Q: What is the target?

A: It is the archaeal UPF0235 protein LFW1441_00406, or possibly one domain of it.

Q: What are the starting sequences, and where is the site?

A: Target: MRFVVRVTPNAKETAFFMRDGVFCCRLKAKPLEGKANRELEETLSEALGKKVKIVRGAKSREKTCETDANEDDLKKIFDAGVAEPGQKGQ

Starting minibinder: SDEDLRRRLARAIAELAREDPEELRRIIRDVARRARRRGWSERQFIIQLIIDIRQYLRERRRAQQ

Modelled complex:
Amino acid sequence: MRFVVRVTPNAKETAFFMRDGVFCCRLKAKPLEGKANRELEETLSEALGKKVKIVRGAKSREKTCETDANEDDLKKIFDAGVAEPGQKGQ
Amino acid sequence: SDEDLRRRLARAIAELAREDPEELRRIIRDVARRARRRGWSERQFIIQLIIDIRQYLRERRRAQQ
């Protein structure tokens, strides 16, 4: 299946969460030389136990990914993640 | 499945325990603290452990190359 994830690189900790119906991810990797893209694929693959690849938007904050995992397992990763209650701009 | 998650966790723990047992203890303590604070389920706790252990192992191995 394909899904879109919005990525924030250079974060203090790795987190997956849902905001306004959008799959969101914070990654520790810097946004250079594909490091954030590699970290996204590796981290989601480890979390899902199935391969995840970026298929569109490699240079965008919003990336389209593809996986053989089902939608319910995907949602459990992002619904289970850290909420961002104290973020600026309330 | 949950059984697959537990198997993957056990493998990750074994790998990190061989390479850096102090870091394994730190990761477990940190994830457990976060899980208690946020009310995570057992599945969420296991997934986060796998993520943090595997991330450390990947970073460690890249630093060695």

The target's site includes helical residues from Arg38 to Leu48 and from Asp73 to Ala80, strand residues Ala15 and Phe16, and nearby loops. All structures and binding outcomes here are computed, not measured.

Q: What does I47E do? Binder Ile47, in helix 3, packs against target Ala47 and Ile77.

A: The candidate is far less likely to bind, by the model, and has no reliable placement. Burying a charge against two nonpolar side chains is probably costly.

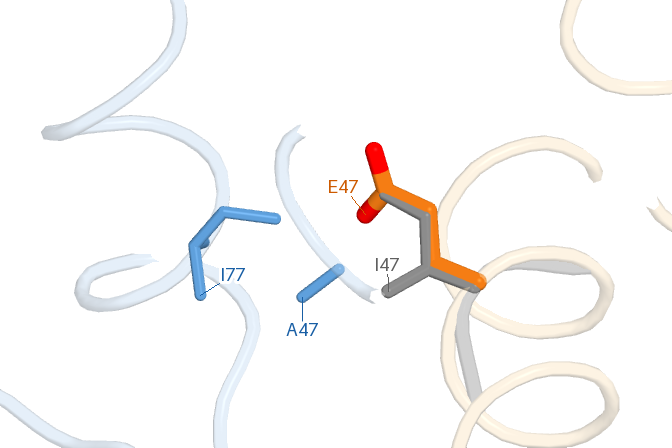
I47E overlaid on the earlier pose by target Ala47 and Ile77, with the old side chain gray, the new orange and target residues blue. Each close-up shows one of several predicted models, with close polar atoms joined by dashes; the description keeps to bonds found in a majority of the models.

Q: And R38Y? Binder Arg38, in helix 2, grazes target Glu13 and Val82.

A: Predicted binding is about level with the baseline, which stays. The tyrosine lies against target Ala83, Glu84 and Pro85, but this peripheral packing seems to add little.

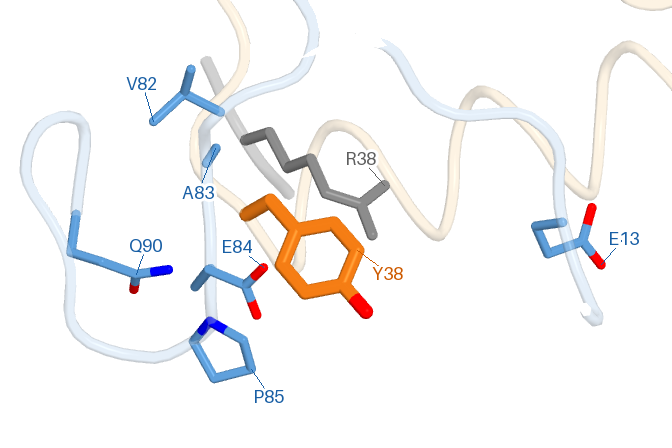
R38Y with target Glu13, Val82, Ala83, Glu84 and Pro85.

Q: Binder Arg54, in helix 3, rests on target Glu46. What about R54K?

A: It is expected to bind about as well, and is not kept. Lysine preserves both the contact and the positive charge, which likely explains the tie.

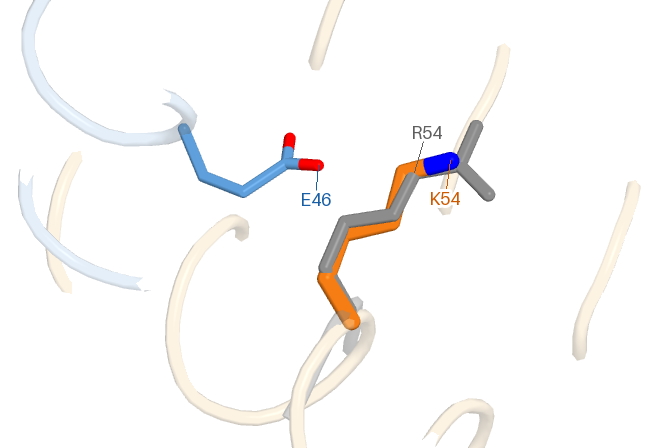
R54K beside target Glu46.

Q: How does Q44E/I51L fare? In helix 3, binder Gln44 touches target Ala80, and binder Ile51 meets target Phe16, Thr43 and Ala47.

A: A weaker binder is expected, and the model settles on no clear pose. The new charge or leucine's different branching could be responsible; the pair cannot tell us which.

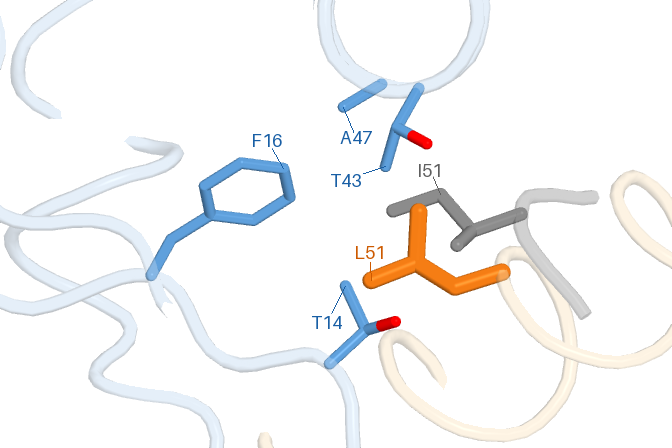
I51L with target Thr14, Phe16, Thr43 and Ala47.

Q: Binder Ile50, also in helix 3, only brushes target Glu46. Does I50H matter?

A: The likelihood of binding hardly moves in the model, so the baseline stands. Histidine just skims target Glu46 and Ala47, suggesting a tolerant position at the rim.

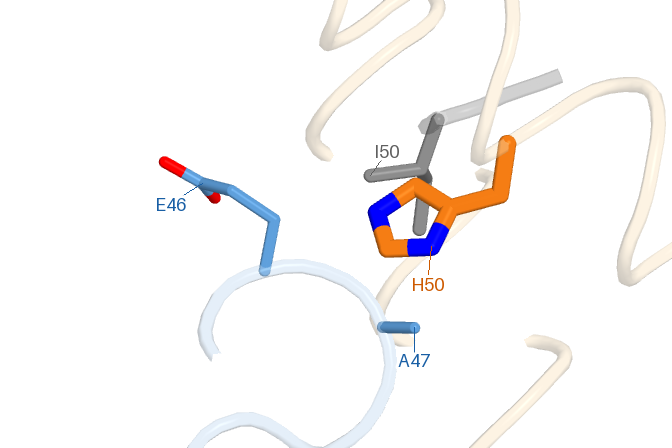
I50H near target Glu46 and Ala47.

Q: What about R43T/I47V? In helix 3, binder Arg43 sits near the like charge of target Lys76, while binder Ile47 touches target Ala47 and Ile77.

A: This candidate is more likely to bind, by the model, and becomes the baseline. The threonine packs against target Lys76, and valine retains both nonpolar contacts. Relief of charge repulsion is a plausible reason, though neither edit is tested alone.

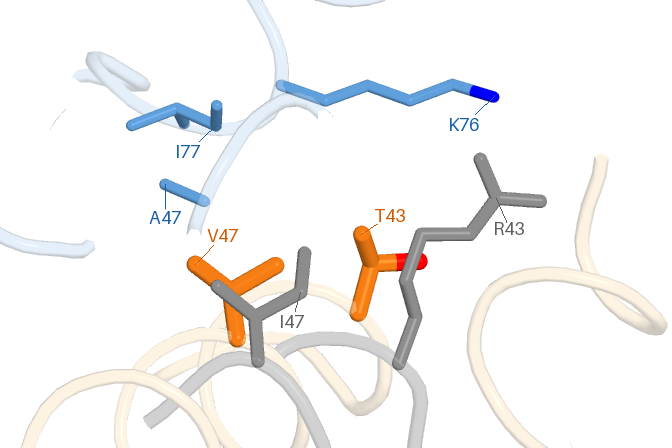
R43T/I47V with target Ala47, Lys76 and Ile77.

Q: Binder Gln55, in helix 3, hydrogen-bonds to target Thr14 and Glu39. What follows from Q55L?

A: The model makes it less likely to bind than the baseline. Leucine leans on target Glu39 but cannot form those hydrogen bonds, probably leaving polar partners unsatisfied.

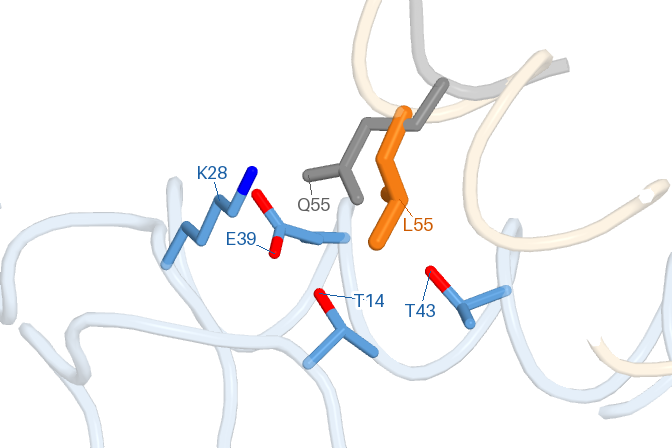
Q55L with target Thr14, Lys28, Glu39 and Thr43.

Q: And I51V/R58I? Binder Ile51 contacts target Thr14, Phe16, Thr43 and Ala47; binder Arg58, further along helix 3, forms a salt bridge with target Glu42.

A: Expect a weaker binder. The shorter valine no longer reaches target Phe16, and the new isoleucine scarcely meets target Glu42, with no charge to pair. Either loss could account for the result.

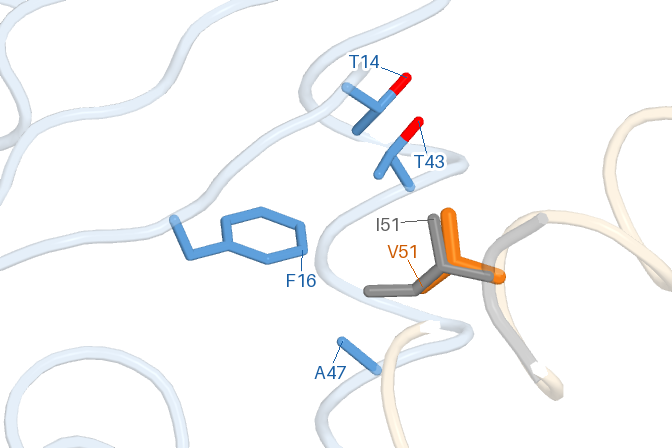
I51V with target Thr14, Phe16, Thr43 and Ala47.

Q: In the baseline, binder Gln44 lies against target Val82. What does Q44Y do?

A: It is expected to be a far stronger binder, and is carried forward as the baseline. Tyrosine packs against target Phe16, Ala80 and Gly81 and hydrogen-bonds to the Phe16 backbone. Its ring seems to fill the space between strand and helix while its hydroxyl anchors it. Binder Gln55 also gains a hydrogen bond to target Lys28.

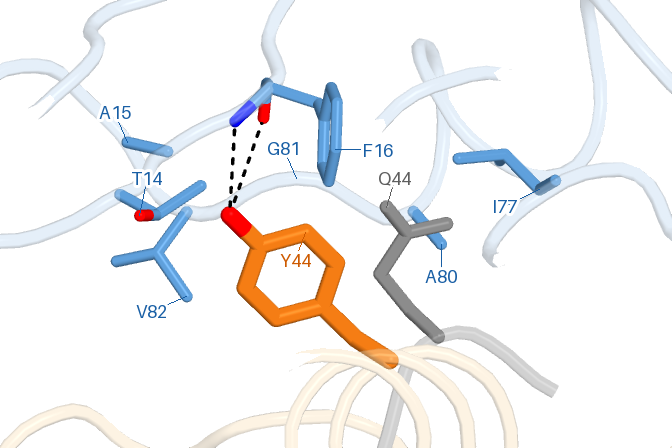
Q44Y among target Phe16, Ala80, Gly81 and Val82.

Q: What if Y44R replaces that tyrosine, with its backbone bond and its packing on target Phe16, Ala80 and Gly81?

A: By the model, binding becomes far less likely. Of those contacts, arginine retains only target Ala80, and several others elsewhere disappear. Length alone apparently cannot replace a flat ring with a hydroxyl.

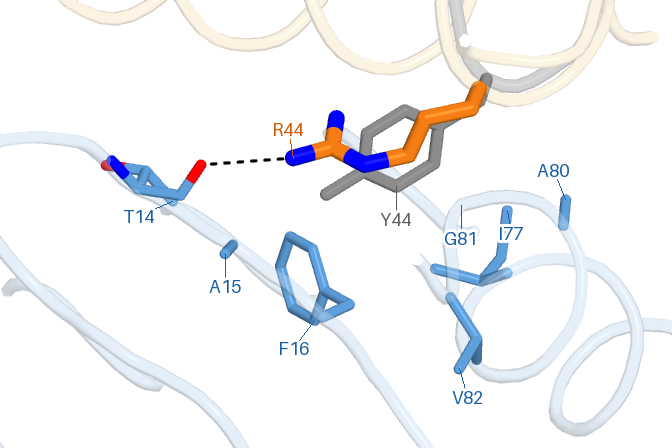
Y44R among target Phe16, Ala80, Gly81 and Val82.

Q: Binder Ile51 now packs against target Phe16 and Thr43. How does I51N compare?

A: A much weaker binder is expected. Asparagine makes only glancing contact with target Thr14 and Thr43. A small polar group probably suits the face of target Phe16 poorly.

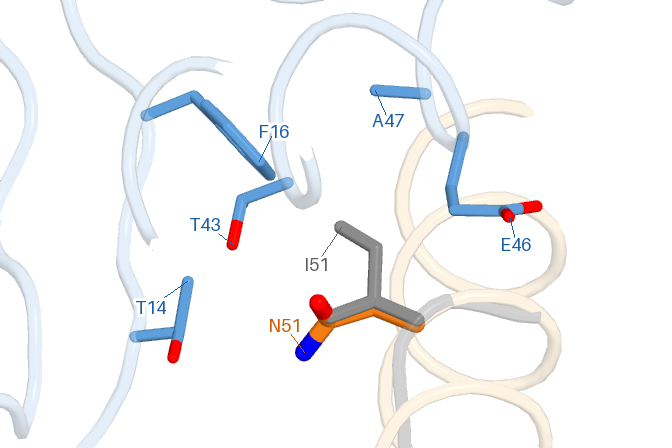
I51N with target Thr14, Phe16 and Thr43.

Q: What about Q48A/R62E, both in helix 3? Binder Gln48 hydrogen-bonds to the backbone of target Thr14. Binder Arg62 pairs with target Glu42 but is close to target Arg38, another positive charge.

A: This candidate is less likely to bind, by the model. Neither new residue holds a lasting contact with the target. Losing the hydrogen bond and salt bridge may outweigh any relief from repulsion, but the edits' shares are unknown.

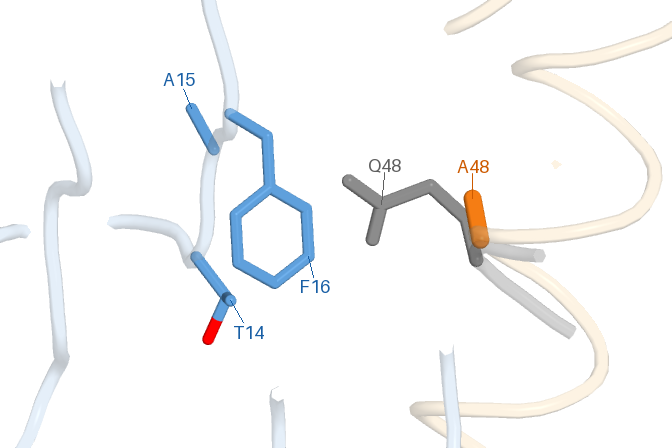
Q48A near target Thr14, Ala15 and Phe16.

Q: And R8M/V47A? Binder Arg8, in helix 1, hydrogen-bonds to the backbone of target Glu46 and Ala47 and touches target Gly49. Binder Val47 contacts target Ala47 and Ile77.

A: Together they give what is expected to be a far weaker binder. Methionine packs on target Glu46 and Gly49 without the hydrogen bonds, and the new alanine falls short of target Ile77. Both losses may contribute.

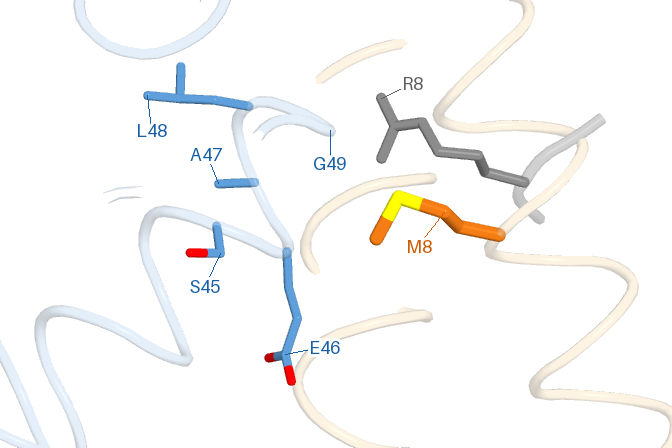
R8M beside target Glu46, Ala47 and Gly49.

Q: Binder Arg54 still rests on target Glu46. What happens with R54Q?

A: The model rates it less likely to bind. Glutamine keeps that packing, although binder Gln55 loses its bond to target Lys28. Since lysine is tolerated in the earlier baseline, positive charge probably matters beside this acidic surface.

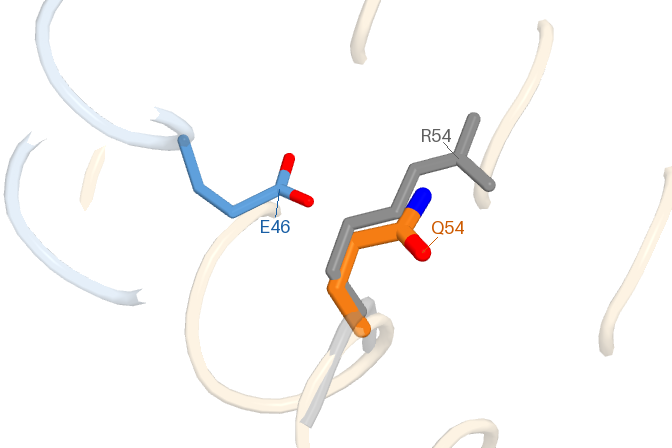
R54Q beside target Glu46.

Q: Binder Trp40, in the loop before helix 3, has no consistent target contact. What does W40Y do?

A: The candidate is expected to be a far weaker binder. The new tyrosine has no lasting target contact either, but binder Tyr44 loses its hold on target Phe16 and Gly81. Tryptophan may support the structure that positions Tyr44, an indirect role the contacts cannot confirm.

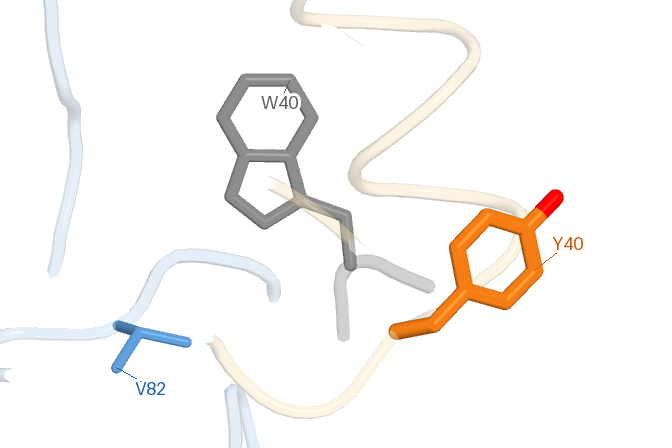
W40Y near target Val82.

Q: Binder Arg58 packs on target Glu42 and forms salt bridges with it and target Glu46. What about R58P?

A: Binding is much less likely, by the model. Proline makes no steady contact, and binder Gln55 lets go of target Lys28. Besides removing the charge, proline lacks a backbone amide hydrogen and probably distorts helix 3.

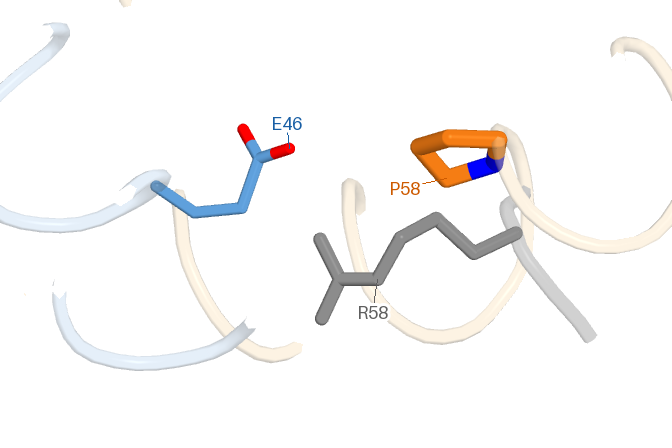
R58P near target Glu46, with the old binder overlaid on the new pose.

Q: Which design is best overall?

A: The one carrying R43T/Q44Y/I47V. It is expected to be a far stronger binder than the start, and its predicted interface is confident.

Final sequence: SDEDLRRRLARAIAELAREDPEELRRIIRDVARRARRRGWSETYFIVQLIIDIRQYLRERRRAQQ

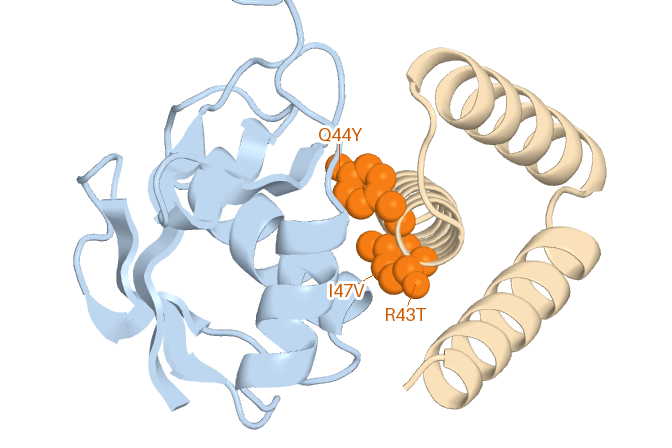
The final complex, with the target pale blue, the binder pale orange and side chains that differ from the start as orange spheres.

Q: What does this target want from a binder?

A: The predictions favor an interface carried by helix 3. At its center, binder Tyr44 offers a ring and a hydrogen bond to target Phe16, Val47 provides nonpolar packing on target Ala47 and Ile77, and Ile51 covers target Phe16 and Thr43.

Around these, they favor hydrogen bonding from binder Gln55 and positive charge at binder position 54, facing target Glu46. Binder Arg8, Gln48, Arg58 and Arg62 also look worth keeping, as does neutral Thr43 beside target Lys76, though that evidence comes from paired edits or a proline. Binder Trp40 appears important without touching the target, while binder positions 38 and 50 each tolerate the edit tried.

The predictions disfavor charged side chains at binder positions 44 and 47, a small polar one at 51, and proline within the binding helix.